Side-chain substitutions in a minibinder against an RNA pyrophosphohydrolase

A phenylalanine on a strand of the target, an RNA pyrophosphohydrolase from Candidatus Dojkabacteria, is surrounded by side chains of a 78-residue minibinder. All structures and binding effects described here are computed, and none has been tested experimentally.

Target sequence: MKLITSISDSADDQLLDAVFRVSVRGIILNKNGDMALMHVKNQGYYKLPGGGLESEESLIEAISREILEETGCKIDEVFILGYVHEVRSRVKLIQTSYCFTGVVSGEIKKTNFTKAEQTDGFELLWVSPAKALELINNSKSNYQEIDFVIRRDTSIIAEAMNGLINSL

Starting binder sequence: MVKKAKHVVDEKNSKVKFVFLNDDSEFIYKPDGTALFKDSSGEIKTVKRVIKGYLKDNIFYMILEFEDGEIIEVEYEL

Folding the sequences together gives this model.
Amino acid sequence: MKLITSISDSADDQLLDAVFRVSVRGIILNKNGDMALMHVKNQGYYKLPGGGLESEESLIEAISREILEETGCKIDEVFILGYVHEVRSRVKLIQTSYCFTGVVSGEIKKTNFTKAEQTDGFELLWVSPAKALELINNSKSNYQEIDFVIRRDTSIIAEAMNGLINSL
Amino acid sequence: MVKKAKHVVDEKNSKVKFVFLNDDSEFIYKPDGTALFKDSSGEIKTVKRVIKGYLKDNIFYMILEFEDGEIIEVEYEL
């Protein structure tokens, strides 16, 4: 599996005191070629759909569940894009995000946001990849980890766009 | 006690088990973020925390502490 990028704020002479987290994230297209983007409205930023693994689910089960929850759509097929490795010293976290591309089916059900996501004002957008990059890069947020979110998700989008070009 | 690891994922079976293939030991993530280490004898230990960790030249150097208080050094190739 390909490393997309590695992002760290940890120095070699510092105590990290971290735990691990495994997450899934997706470049998820509709039939119009727009991608799903999560607007975290009450925090003022944008992110790719995805989240942490639950129970004993596989990576494919996790991304399919997250997309159904966050877009109301099933995914016809998913492809592995790669992974991002993060070391976030401020929150004592080592996070590995497994990243996928996929296309949703045309039938839309209601989204099923968690209570935390409802509190943060999660809103689904369908936008071009270029617009998604613009929105993410121009996020105006005081969220402590916003620099990781921006760097992570723009790198994932860029990797997916390069992969589509090379596969043509 | 320096262990070398590579990131390996079973893509075909879609399983949430990540094996660091350096020797007869394994490093497995659980969904709750807990990490397990299986040593060469097959004994499983729970990782309590990563005491130190830094990245240099795509190798993540880390010092692991287990719940039993044992400490090891790992070189994790990204």

That phenylalanine, target Phe20, initially meets binder Phe27, Tyr29, Ala35, Val50, Met62 and Leu64. Nearby, the binder's fifth strand pairs with the backbone of target Leu16 to Ala18. Each candidate carries substitutions in the binder and is compared with the reference, the best design so far.

The predicted outcome for Glu11Tyr + Phe18His, relative to the starting design, is a large loss. Binder Glu11 originally rests on target Ile80 from a loop, while binder Phe18, in the second strand, has no steady contact. The candidate cannot be placed reliably, so the cause is unresolved, and the pair is dropped.

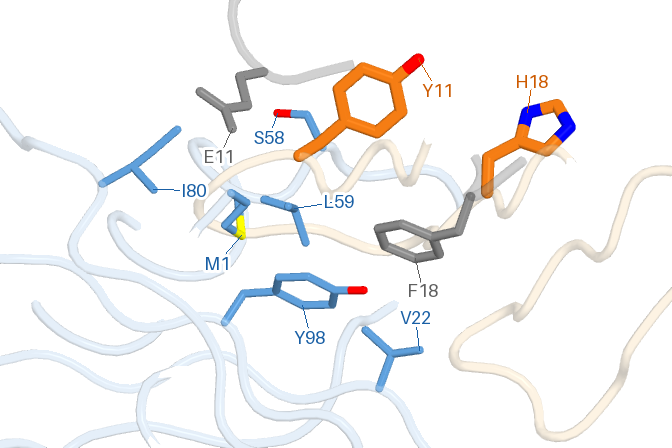
Glu11Tyr + Phe18His overlaid on the earlier pose near target Leu59, Ile80 and Tyr98, with old side chains gray, new ones orange and target residues blue. Throughout, dashed lines are the polar contacts of just the one model drawn; the description keeps to bonds found in a majority of the models.

Tyr54Phe + Leu64Gly is computed to give tighter binding. In the fifth strand, binder residue 54 loses its hydroxyl and its contact with target Ala11 but stays against target Asp12. Glycine in the sixth strand gives up the leucine's packing on target Phe20, while binder Leu55 gains target Ser6. These contacts do not readily explain the improvement. The candidate becomes the reference.

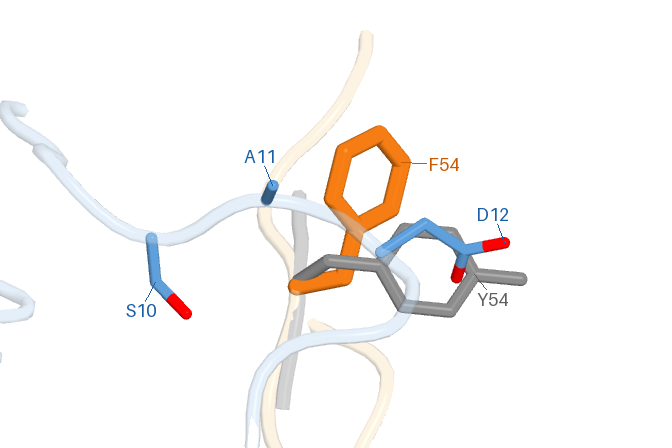
Tyr54Phe beside target Ser10, Ala11 and Asp12.

Modeled binding after Val47Gln + Lys52Tyr is worse than that of the reference, which is retained. Both lie in the fifth strand, where residue 47 only grazes target Phe20 before and after. The tyrosine settles against target Gln14, which the lysine merely brushed, but binder Phe27 leaves target Phe20, possibly outweighing that contact.

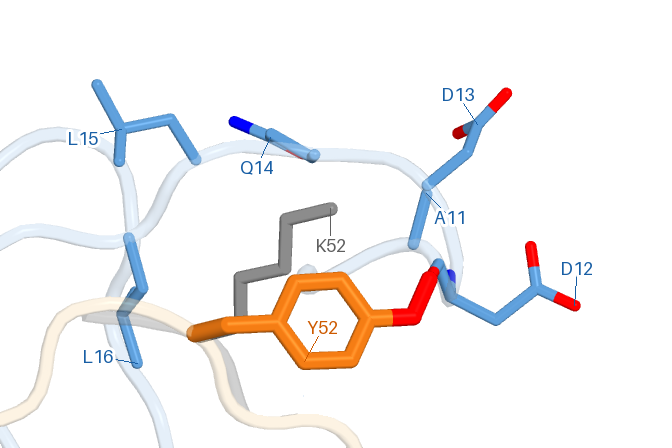
Lys52Tyr beside the target loop from Ala11 to Leu16.

Tyr29Trp + Pro31Leu + Phe54His is expected to make binding neither stronger nor weaker. The third-strand tryptophan keeps target Phe20 but loses Val22, and the histidine keeps target Asp12. The loop leucine retains target Leu53 and trades Glu54 for Val22, Ser58 and Leu59. Losses elsewhere, including the hydrogen bond from binder His7 to target Tyr83, may offset this packing. The reference stands.

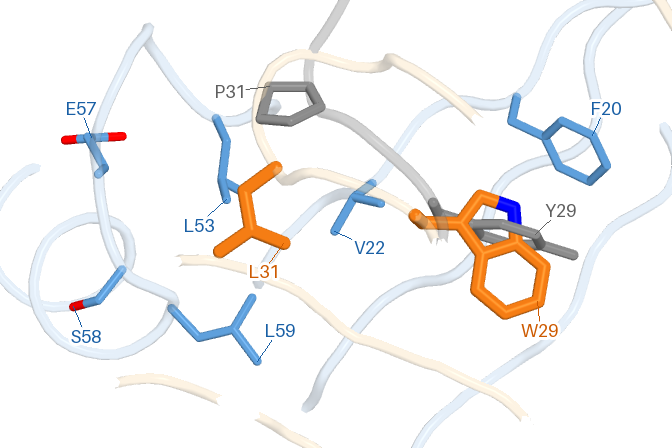
Pro31Leu + Tyr29Trp near target Phe20, Val22, Leu53 and Leu59, with the old binder overlaid on the new pose.

Arg49Asn + Leu78Arg greatly weakens predicted binding and is discarded. In the reference, binder Arg49 forms a salt bridge with target Asp17, and the terminal leucine lies against target Leu3 and His85. No dependable pose emerges, but removing the bridge's positive charge or putting a charge in place of the leucine could each be costly.

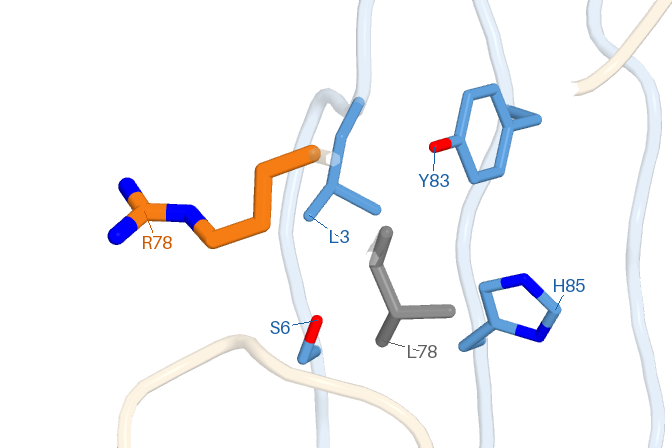
Leu78Arg near target Leu3, Ser6, Tyr83 and His85.

Against the reference, the computed outcome for Pro31Ser + Ile51Leu + Phe60Met is a gain. Where proline packed against target Leu53 and Glu54, serine hydrogen-bonds to the backbone of target Val22 and Leu53; unlike proline, it has hydrogen-bond donors. Binder Leu51 preserves the strand pairing, and the sixth-strand methionine keeps target Val87 while releasing His85 and Ile94. No single substitution can be credited, and all three are carried forward.

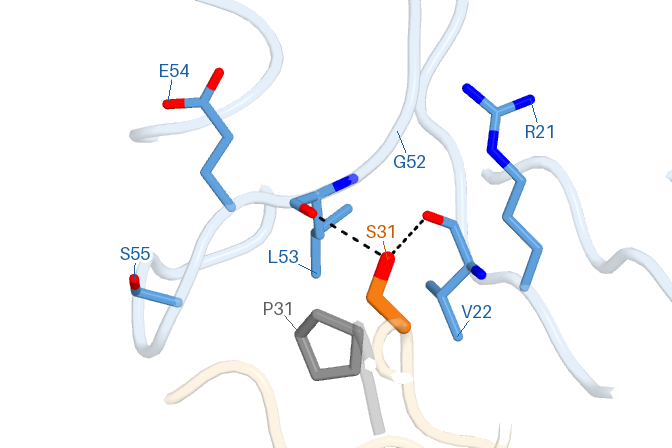
Pro31Ser near target Arg21, Val22, Leu53 and Glu54.

Much weaker binding is computed for Glu11Met + Ser40Thr + Gly53Ser, which is set aside. Binder loop residues 11 and 40 previously have little or no target contact, whereas the backbone of binder Gly53 bonds to target Ser10. A side chain there might disturb the close approach, although the candidate's placement is too uncertain to tell.

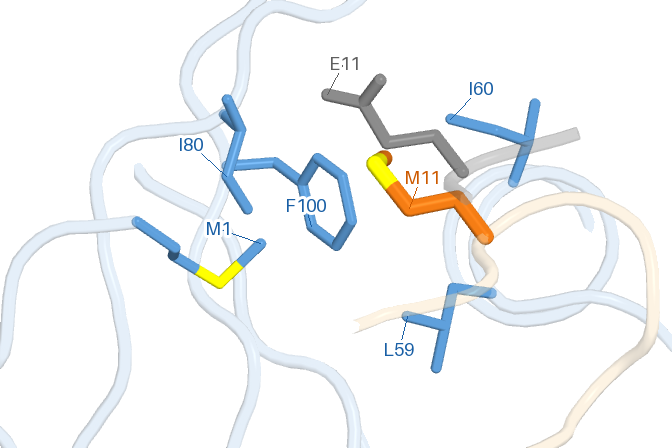
Glu11Met near target Leu59, Ile60 and Ile80.

Predicted binding after Tyr29Gln + Leu55Ile is on par with that of the reference, which stays. Glutamine still lies against target Phe20 and hydrogen-bonds to target Thr96 instead of His85. Isoleucine, similarly hydrophobic, keeps the leucine's contacts with target Ser6, Ser8 and Val87. Binder Ser31 loses its hydrogen bonds, suggesting that they are not indispensable.

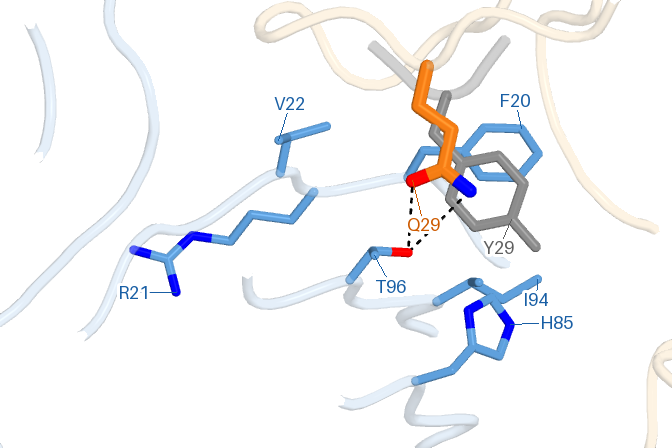
Tyr29Gln near target Phe20, His85 and Thr96.

There is reason to expect that Arg49Lys + Val50Phe makes binding far weaker. In the reference, binder Val50 pairs with the target backbone and fits among target Ala18, Phe20 and Ile94. Phenylalanine may crowd that space, and the shorter lysine may bridge to target Asp17 less well than arginine. Without a trustworthy pose both remain conjecture, and neither substitution is kept.

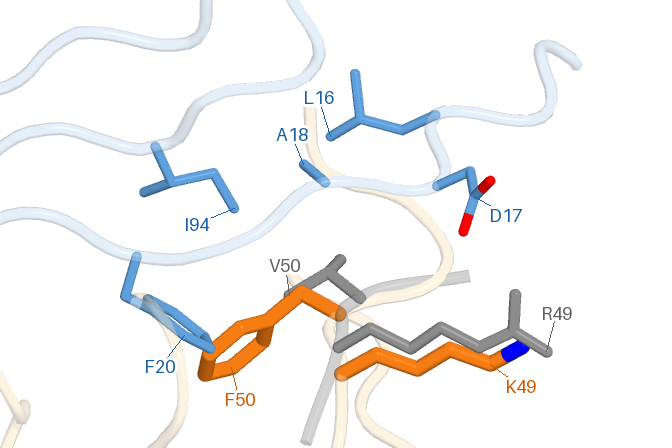
Val50Phe + Arg49Lys overlaid on the earlier pose near target Asp17, Ala18, Phe20 and Ile94.

Val16Lys + Phe27Leu + Leu51His sharply weakens modeled binding and is rejected. Beforehand, second-strand binder Val16 contacts target Leu59 and Tyr98, binder Phe27 meets target Phe20, and binder Leu51 pairs with target Leu16 and Asp17. Burying a charge or losing the aromatic contact could be responsible, but the new complex is too uncertain to inspect.

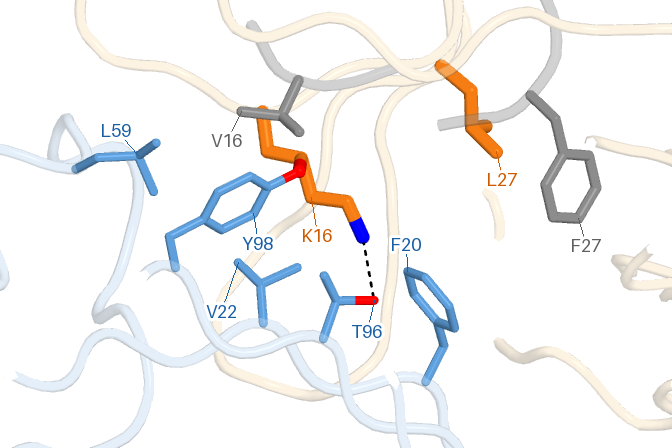
Val16Lys + Phe27Leu near target Phe20, Leu59 and Tyr98.

The predicted outcome for Tyr29Phe + Leu51Lys is a wash, so the reference holds. Phenylalanine keeps target Phe20 and gains Val22, but lacks the hydroxyl that bonded to target His85. Lysine keeps the backbone bond to target Asp17, though not Leu16. Because that pairing uses main-chain atoms, it plausibly tolerates some side-chain variation.

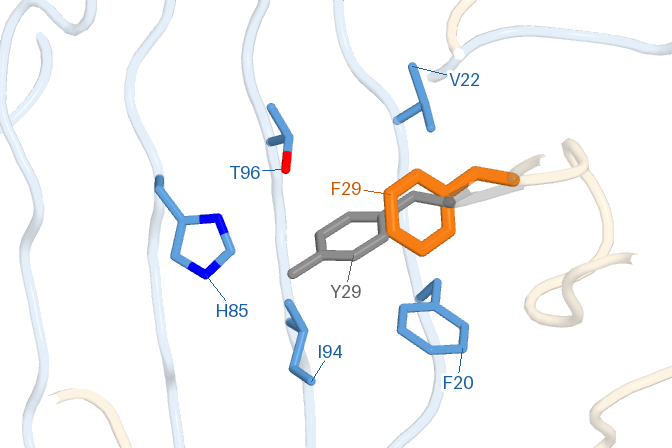
Tyr29Phe near target Phe20, Val22 and His85.

For Ala35Trp + Leu55Ser, the computation gives far weaker binding. The fourth-strand tryptophan touches target Phe20 as alanine did, but serine abandons the leucine's contacts with target Ser6, Ser8 and Val87. The binder shifts, and its Phe27 leaves target Phe20. Added bulk, lost hydrophobic packing or both may be the cause, and the pair is dropped.

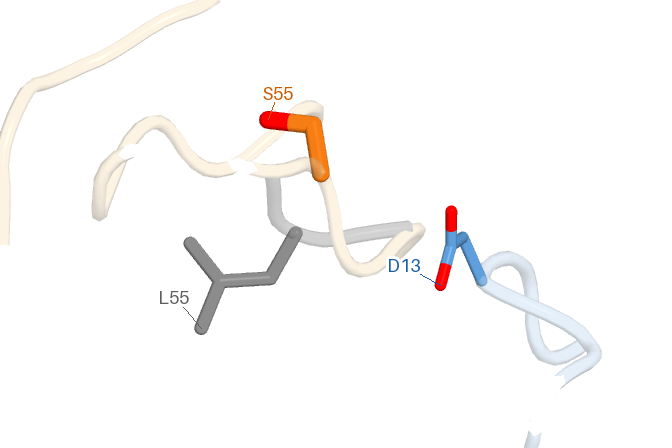
Leu55Ser and target Asp13, with the old binder overlaid on the new pose.

Expected binding after Val50Ala + Leu78Tyr is much worse than that of the reference, which remains. Alanine preserves the backbone pairing and touches target Phe20, but no longer reaches target Ala18 or Ile94. The terminal residue moves from target His85 to Tyr83, and binder Tyr29 also loses target His85 and Ile94. Looser packing across this patch is a plausible explanation.

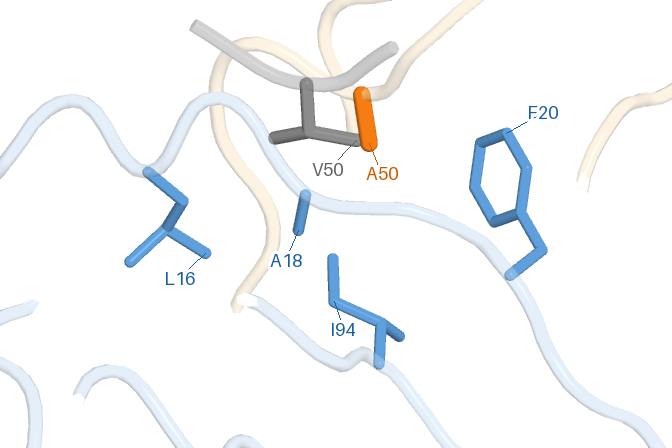
Val50Ala near target Leu16, Ala18, Phe20 and Ile94.

Asn22Glu + Phe54Ala is expected to make binding stronger. Binder loop residue 22 has no steady contact in either form, and alanine keeps target Asp12 while releasing Ala11, so a ring appears unnecessary there. Elsewhere, binder Met60 gains target His85 and binder Leu78 gains target Leu3. The benefit may be indirect, and both substitutions enter the reference.

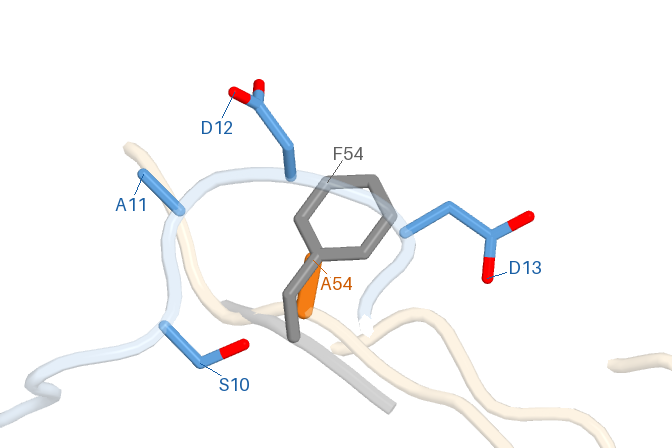
Phe54Ala beside the target loop from Ser10 to Asp13.

Lys15Ser + Lys17Ala leaves predicted binding essentially unchanged and is not adopted. Neither second-strand position engages the target steadily before or after, which probably explains the indifference, although some fifth-strand contacts rearrange.

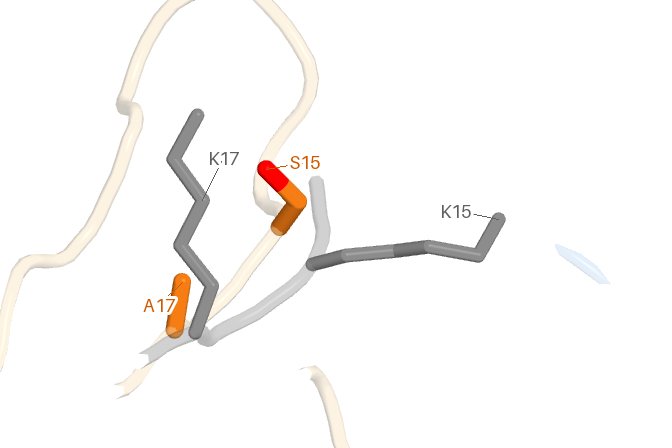
Lys15Ser + Lys17Ala, with no target residue close enough to be drawn.

Relative to the reference, the modeled outcome for Val9Ser + Lys12Glu is a large loss. First-strand residue 9 only skims the target near Met1 in either form, and the loop glutamate brushes target Ser58 and Leu59, where lysine had no steady contact. These marginal contacts explain little, although binder His7 losing its backbone bond to target Met1 may contribute. The reference is kept.

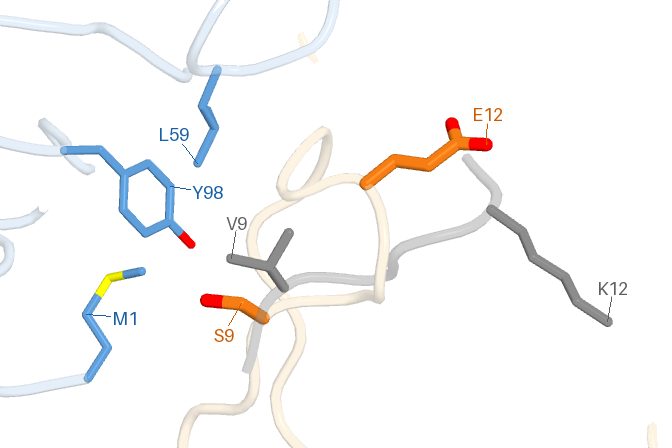
Val9Ser + Lys12Glu near target Met1, Leu59 and Tyr98.

Val16Tyr + Gly33Trp is computed to give much weaker binding and is not retained. Tyrosine adds target Val22 and Leu53 to the valine's partners. Tryptophan meets target Val19, Arg21 and Leu93, but the loop glycine's backbone bond to target Phe20 disappears, as does that between binder His7 and target Met1. The extra bulk may gain packing at the expense of backbone pairing.

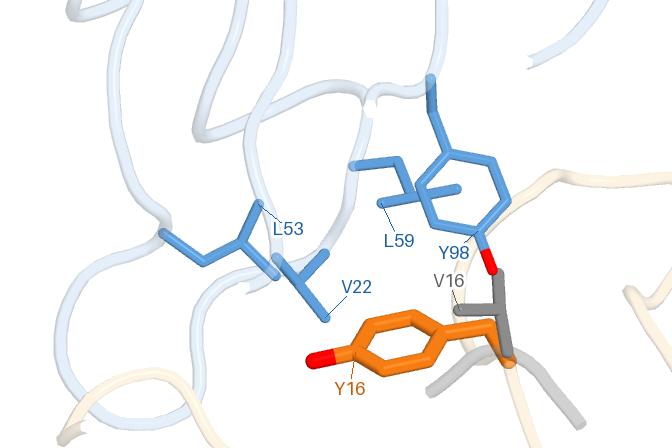
Val16Tyr near target Val22, Leu53, Leu59 and Tyr98.

The best design is Asn22Glu + Pro31Ser + Ile51Leu + Tyr54Ala + Phe60Met + Leu64Gly. It is predicted to bind far better than the start, with a confidently modeled interface.

Final binder sequence: MVKKAKHVVDEKNSKVKFVFLEDDSEFIYKSDGTALFKDSSGEIKTVKRVLKGALKDNIMYMIGEFEDGEIIEVEYEL

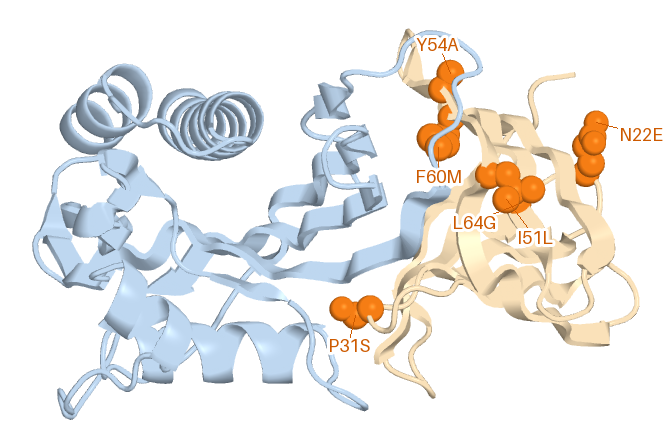
The final complex, with the target pale blue, the binder pale orange and side chains that differ from the start as orange spheres.

The predictions favor a binder that encloses target Phe20 and pairs with the neighboring backbone, although grouped substitutions make individual preferences tentative. On the binder, the enclosure uses aromatic Phe27, small Ala35, medium-sized Val50 and hydrophobic Met62, while position 29 accepts tyrosine, phenylalanine, tryptophan or glutamine. Binder residues 50 and 51 and glycines 33 and 53 supply backbone bonds, with Arg49 beside them bridging to target Asp17.

Around this center, the predictions favor moderate hydrophobic side chains on the binder: valine at 16 against target Leu59 and Tyr98, leucine or isoleucine at 55 against target Val87, and leucine at 78 against target Leu3 and His85. Small residues suffice at binder positions 31 and 54. The binder changes to avoid are those accompanying large predicted losses, notably bulk at 33, 35 or 50, alanine at 50, charge or a large ring at 16 or 78, serine at 9 or 55, and replacement of Glu11, Arg49 or Gly53.